# Tuning a nanobody against a VRR-NUC domain

The target was a VRR-NUC domain-containing protein from Bacillota, possibly just one domain of it, and the binder was a 125-residue nanobody. Every structure and binding effect here is a model's best guess, and none was measured.

Target sequence: MLEREVEKYFKEQVENTSSYCLKFTSPGTRGVPDRIVVSDRGVFFVELKRPKGGRLSPWQRRWRKKFRDLGHEVIVIHDKEGVDDFVNCYLA

Starting nanobody: QVQLQESGGGTVQPGGSLKLSCSAAPERGIIIYSMGWFRQAPGQEREFVAGIRWVSRSTYYADSVKGRFTISRDNAMNAVYLQMNSVKAEDTAVYYCAAGTTLGFSSSSDEYDYWGQGTQVTVSS

Folding the sequences together gives this model.
């Protein structure tokens, strides 16, 4: 399964909950999370990775630690079942 | 940090059964999304045995143990178990409990963030 298929499924499932799935960028800064999800349940930072061999880069790992140190999780998702778990855990 | 503690290892006869346990003690703010068992025999690479997704409870098994081993979880005790039935000499190994913080399944040890110290299982007559 390709990362693009996970990304498409993620966007579809998030939007089905009346939440916004937006691209997150910080110009001049490497490794910030790919996505921000804005919902009536909260705001979530998400990294989408391909199911096999997908890994956080050193920059992404560094930022995930920085977010956690401030009390915010960067949620890393690798497959369609992981998307379902995210929706059920955080958006339902 | 997540502290993992295995128990239940020991010696068992071929064809017998053994149940391994792993308790998890995550620090506040750490969410575990999967747990699994790996094993390593002398002279071999660490290999995947079984895994379970925490939310969906979907289970996964290596082909070599499918039908003989069962992974399960206990929400009340933050524990995962490996029921080993019909054990064979080739099941002799140190068994490691592992925990992952990503939403996804992998049989690769690189995808698990936290590890126990291991418990020895020896299958001998």
């Amino acid at each position: 399964m390709l990362e693009r298929e996970v990304e498409k499924y993620f966007k579809e499932q998030v939007e089905n909950t009346s939440s916004y799935c937006l691209k997150f960028t910080s110009p001049g800064t490497r490794g910030v999370p790919d996505r921000i999800v804005v919902s009536d349940r909260g705001v979530f930072f998400v990294e989408l990775k391909r199911p096999k061999g997908g890994r956080l880069s050193p920059w992404q790992r560094r930022w995930r630690k920085k977010f956690r140190d401030l009390g915010h999780e960067v949620i890393v998702i690798h497959d369609k079942e992981g998307v379902d778990d995210f929706v059920n855990c955080y958006l339902a | 940090q997540v502290q993992l503690q295995e128990s239940g290892g020991g010696t068992v006869q071929p064809g017998g059964s053994l149940k391994l346990s792993c308790s998890a003690a995550p620090e506040r703010g750490i969410i575990i999304y999967s747990m699994g068992w790996f094993r390593q025999a002398p002279g071999q690479e660490r290999e995947f045995v079984a895994g379970i997704r925490w939310v969906s409870r979907s289970t996964y098994y290596a082909d070599s143990v499918k039908g003989r081993f069962t992974i399960s979880r206990d929400n009340a005790m933050n524990a995962v178990y490996l029921q080993m039935n019909s054990v064979k000499a080739e099941d002799t190994a140190v068994y490691y409990c592992a925990a992952g913080t990503t939403l996804g399944f992998s049989s690769s040890s690189d995808e698990y963030d936290y590890w126990g110290q291991g418990t020895q299982v020896t299958v001998s007559s």

Residues are numbered sequentially along each chain, without an antibody scheme.

The starting nanobody laid its CDR3 loop along a target strand, where Leu103 made backbone hydrogen bonds to the target's Val76 and His78. CDR2 gathered polar side chains around Glu81 on a neighboring target helix, while Tyr33 in CDR1 reached the target's Tyr90. Each design below carried one mutation in the baseline, the best nanobody up to that point.

## Design 1: Arg53 to Lys

Arg53 in CDR2 formed salt bridges with the target's Asp79 and Glu81. With Lys there, predicted binding was weaker, and the model could not place the nanobody reliably. Lys keeps the charge, but probably cannot span both carboxylates as Arg's broad guanidinium group does.

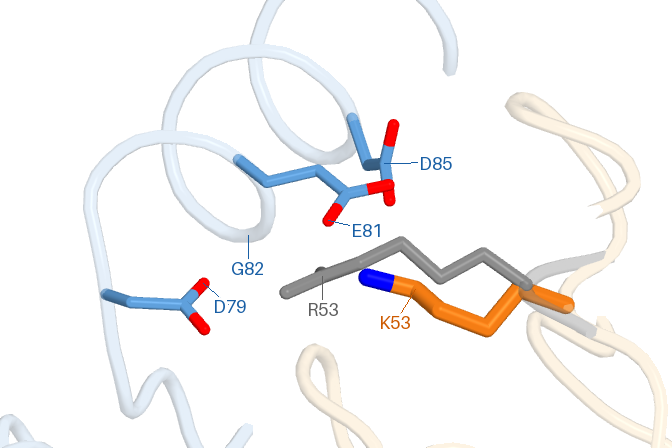
Arg53 to Lys near the target's Asp79 and Glu81, with the old side chain gray, the new one orange and target residues blue. Dashes in these pictures mark polar contacts in a single prediction; some don't hold up in repeat predictions, and the text doesn't count them.

## Design 2: Phe105 to Leu

Phe105 in CDR3 made a backbone hydrogen bond to the target's Asp79. Leu was predicted to impair binding and left the pose uncertain. Leu has the same backbone, so that contact doesn't explain the result. Perhaps the ring supported the loop's shape.

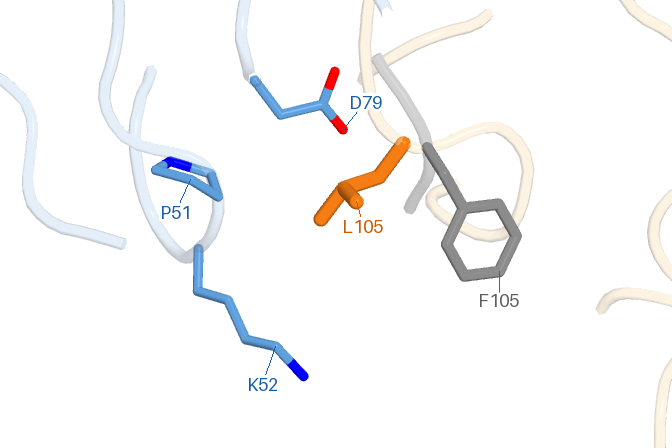
Phe105 to Leu beside the target's Pro51, Lys52 and Asp79.

## Design 3: Ser56 to His

Ser56 in CDR2 hydrogen-bonded to the target's Glu81. The His version had lower predicted affinity and no dependable placement. His can donate a hydrogen bond too, but its ring may be too large for this spot.

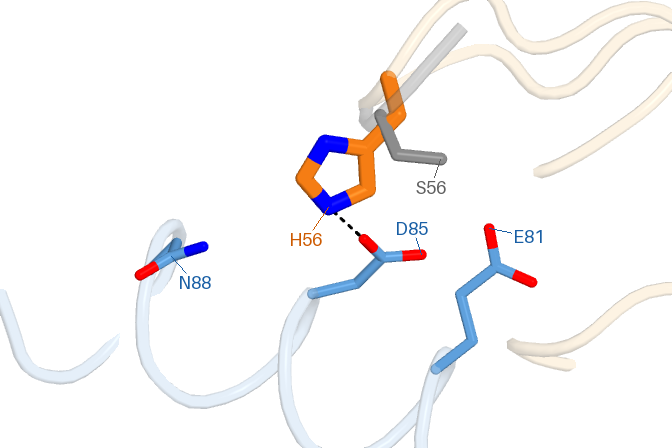
Ser56 to His with the target's Glu81, Asp85 and Asn88.

## Design 4: Leu103 to Phe

Besides pairing with the strand, Leu103 in CDR3 rested against the target's Ile77, Gly82 and Phe86. Phe was predicted to diminish binding, and no convincing complex emerged. A ring is a plausible match for such a hydrophobic patch, so the contacts offer no clear explanation.

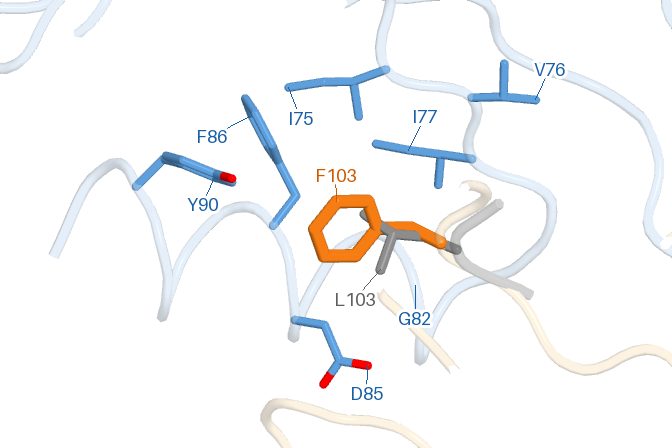
Leu103 to Phe among the target's Ile75, Ile77, Phe86 and Tyr90.

## Design 5: Ser56 to Val

Val replaced the CDR2 serine that bonded to the target's Glu81. This design was inferior by the computed score, with an unresolved pose. Val is fairly small but has no hydroxyl to offer the carboxylate, which may be the problem.

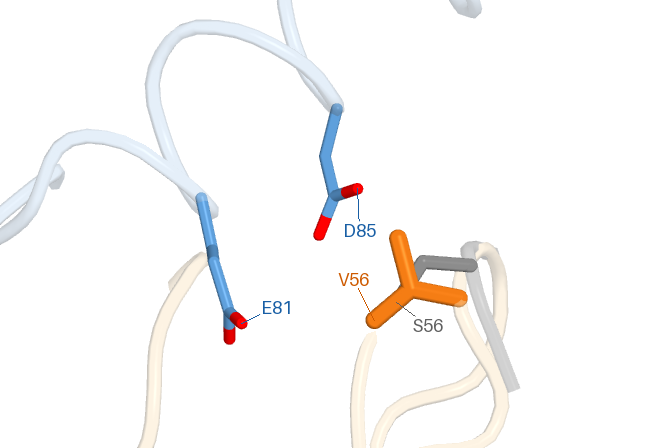
Ser56 to Val next to the target's Glu81 and Asp85.

## Design 6: Ser58 to Phe

Ser58, also in CDR2, was another hydrogen-bond partner of the target's Glu81. Predicted affinity was lower with Phe, and the docking became unreliable. The mutation likely traded a useful polar bond for nonpolar bulk beside a charge.

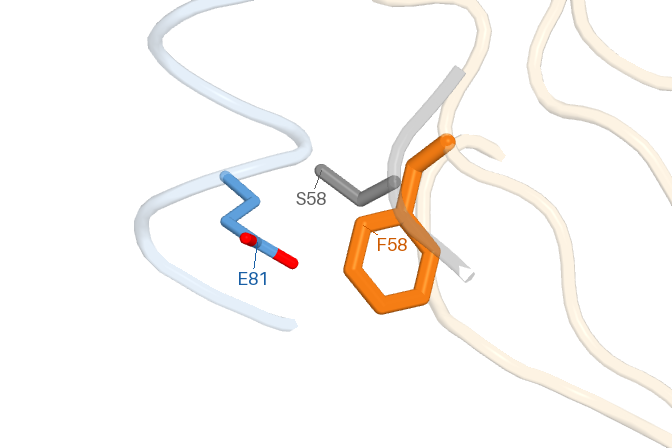
Ser58 to Phe facing the target's Glu81.

## Design 7: Gly29 to Ser

Gly29 in CDR1 only grazed the target's Glu73. Ser was predicted to impair binding, and the model did not settle on a pose. So faint a contact explains little, though the loop may need a backbone shape that favors glycine.

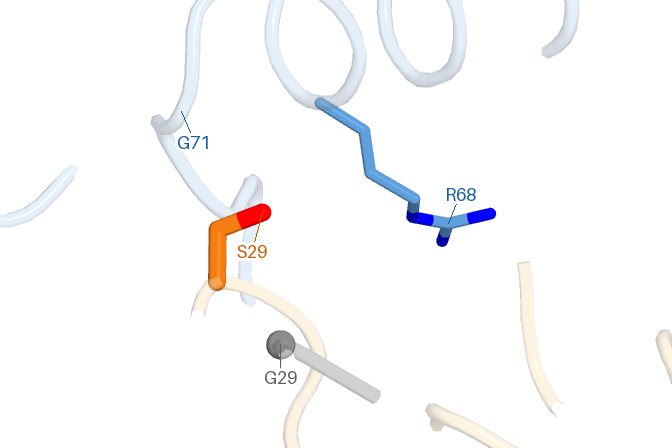
Gly29 to Ser near the target's Arg68 and Gly71.

## Design 8: Tyr33 to Lys

Tyr33 in CDR1 hydrogen-bonded to the target's Tyr90. Lys was predicted to improve binding, and this design became the baseline.

Lys33 kept the bond to Tyr90 and added a salt bridge to the target's Glu73, while the nanobody's Leu103 gained contact with the target's Ile75. The positive charge presumably suited the nearby acid, and the slimmer side chain may have let CDR3 settle closer.

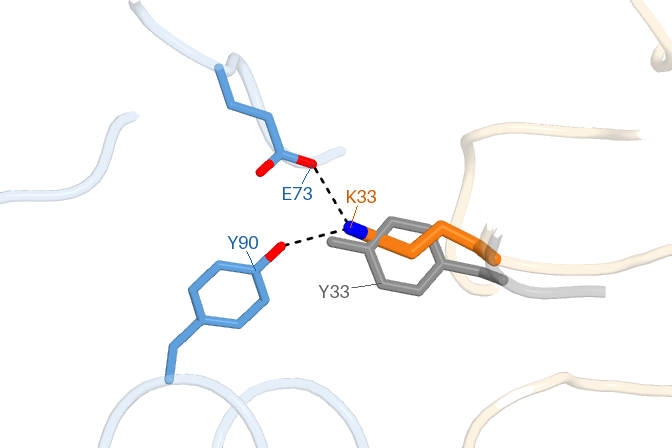
Tyr33 to Lys with the target's Glu73 and Tyr90.

## Design 9: Leu103 to Phe, with Lys33

In the new baseline, Leu103 touched the target's Ile75, Ile77, Gly82 and Phe86. This time Phe gave stronger predicted binding and was carried forward with Lys33.

The ring retained those contacts and the backbone bonds, and also reached the target's Asp85 and Tyr90, although Lys33 lost its own bond to Tyr90. Only position 33 distinguished this design from Design 4. Since Tyr33 and Phe103 each reached Tyr90, the two rings may have competed for space until Lys made room.

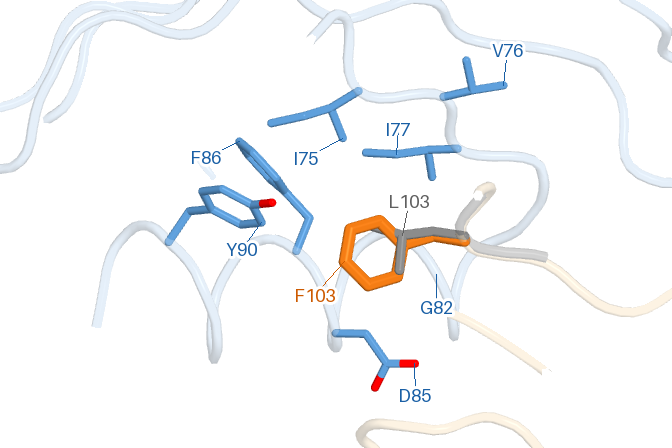
Leu103 to Phe with the target's Ile75, Ile77, Asp85, Phe86 and Tyr90.

## Design 10: Gly29 to Leu

By now, Gly29 had no persistent contact with the target. Even so, Leu made predicted binding much weaker.

Leu29 found no stable partner either, and the salt bridge from Lys33 to the target's Glu73 disappeared. Together with the Ser result, this suggests that a side chain here disturbs the shape of CDR1.

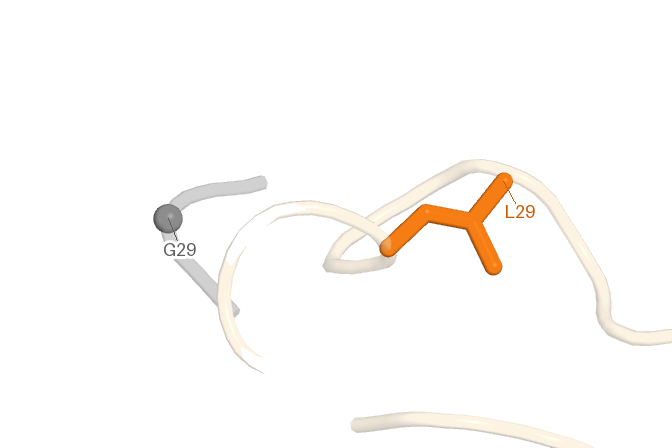
Gly29 to Leu, with the old binder overlaid on the new pose and no target residue near enough to draw.

## Design 11: Ile30 to Asp

Ile30 in CDR1 also lacked a consistent target contact. Asp left predicted affinity essentially unchanged, so the baseline kept Ile.

Asp30 just brushed the target's Tyr90, and Lys33 again lost its salt bridge. That loss cost little overall here, so it probably doesn't account for Design 10 by itself.

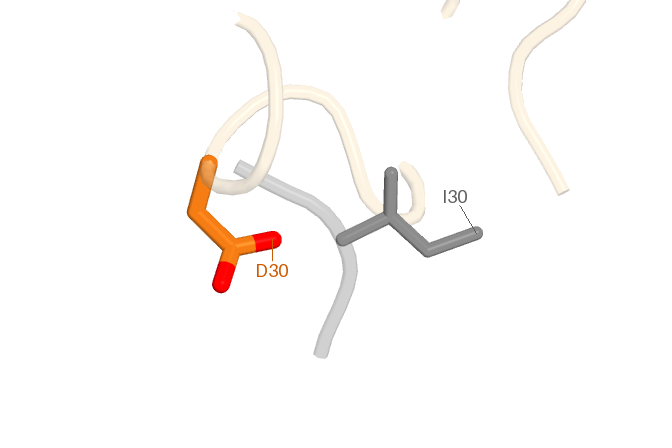
Ile30 to Asp, with the old binder overlaid on the new pose and no target residue in drawing range.

## Design 12: Arg53 to Lys, with Lys33 and Phe103

Arg53 still bridged the target's Asp79 and Glu81 when Lys was tried again. The mutation was predicted to diminish binding sharply, leaving no trustworthy pose. In both backgrounds, positive charge alone seemed insufficient.

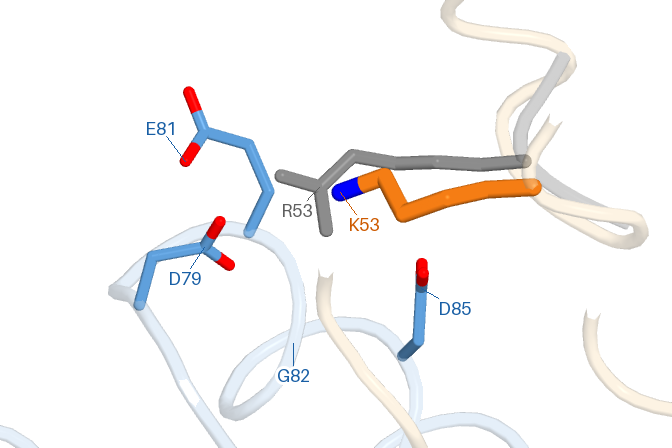
Arg53 to Lys beside the target's Asp79, Glu81 and Asp85.

## Design 13: Arg53 to Tyr

Tyr took the place of the same arginine, which lay against the target's Glu81 as well as forming its salt bridges. Predicted affinity was far lower, and the nanobody's position was uncertain. Tyr can pack and donate a hydrogen bond, but this acidic patch apparently needs both Arg's charge and its shape.

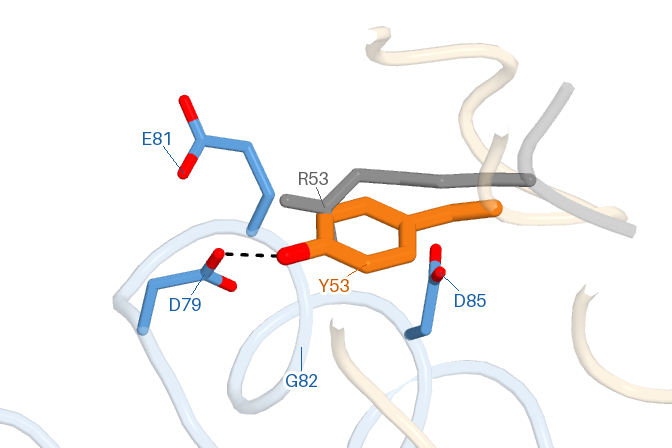
Arg53 to Tyr opposite the target's Asp79 and Glu81.

## Design 14: Phe103 to Tyr

Phe103 sat in the mostly hydrophobic patch between the target's strand and helix. Tyr proved greatly inferior by the computed score and gave no credible complex. It adds only a hydroxyl, which may have been crowded or buried without a partner.

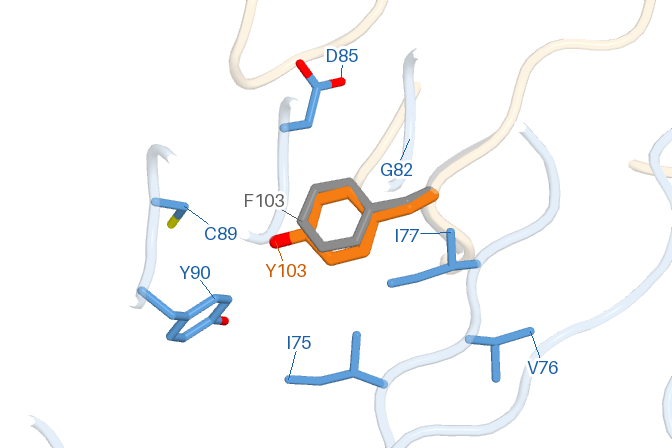
Phe103 to Tyr among the target's Ile75, Ile77, Cys89 and Tyr90.

## Design 15: Ser56 to Tyr

Ser56 still held its hydrogen bond to the target's Glu81. Tyr was predicted to impair binding severely, and the pose was again in doubt. Its hydroxyl sits much farther from the backbone than Ser's. With His and Val, this points to a need for a side chain both short and polar.

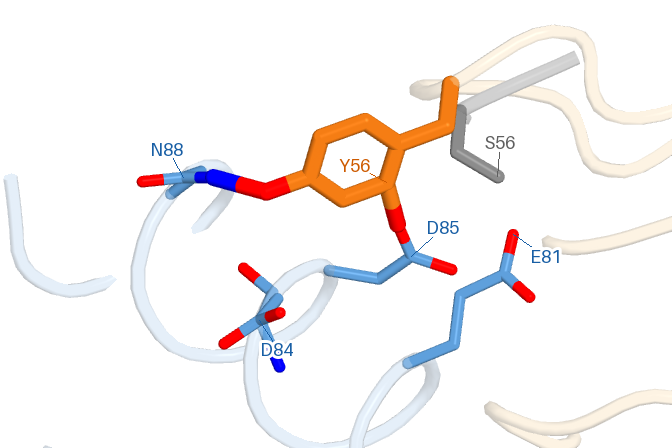
Ser56 to Tyr near the target's Glu81, Asp84, Asp85 and Asn88.

## Design 16: Thr102 to Glu

Thr102 in CDR3 leaned on the target's Val76. Glu was predicted to boost binding greatly and joined the baseline.

Glu102 kept the Val76 contact, formed a salt bridge with the target's Arg64 and hydrogen-bonded to its His78. Elsewhere, the nanobody's Ile30 came to rest against the target's Arg68. Glu's length and negative charge probably let it reach polar partners that Thr could not engage.

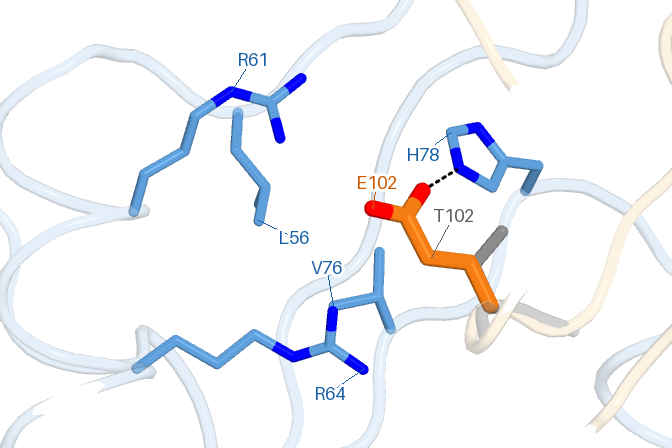
Thr102 to Glu with the target's Arg61, Arg64, Val76 and His78.

## The resulting nanobody

Design 16 was the best overall, combining Tyr33 to Lys, Leu103 to Phe and Thr102 to Glu. Its predicted binding was far stronger than the starting design's, and its interface was modelled with confidence.

Final nanobody: QVQLQESGGGTVQPGGSLKLSCSAAPERGIIIKSMGWFRQAPGQEREFVAGIRWVSRSTYYADSVKGRFTISRDNAMNAVYLQMNSVKAEDTAVYYCAAGTEFGFSSSSDEYDYWGQGTQVTVSS

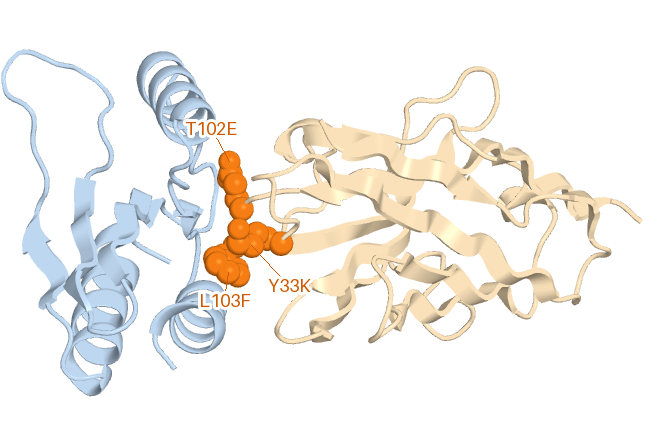
The final complex, with the target pale blue, the nanobody pale orange and the mutated side chains as orange spheres.

## What this target wants

The predictions favor a CDR3 whose backbone pairs with the target's Val76 and His78, with a nonpolar side chain at position 103 filling the patch around the target's Ile75, Ile77 and Phe86. Phe did best there, but only once Lys had replaced Tyr33, so the two positions are best chosen together.

Around that core, they favor complementary charges: Glu102 for the target's Arg64, Lys33 for its Glu73, and Arg53 for its Asp79 and Glu81. Glu81 also drew hydrogen bonds from the nanobody's Ser56, Ser58 and Tyr60. In the final model, the nanobody's Glu111 paired with the target's Arg55, a role Asp110 had played at the start, though neither position was varied.

The predictions argue against replacing Arg53, even with Lys, putting larger or nonpolar residues at 56 and 58, or adding a hydroxyl to Phe103. They also favor keeping Gly29 and Phe105, which may shape the loops that present the other side chains.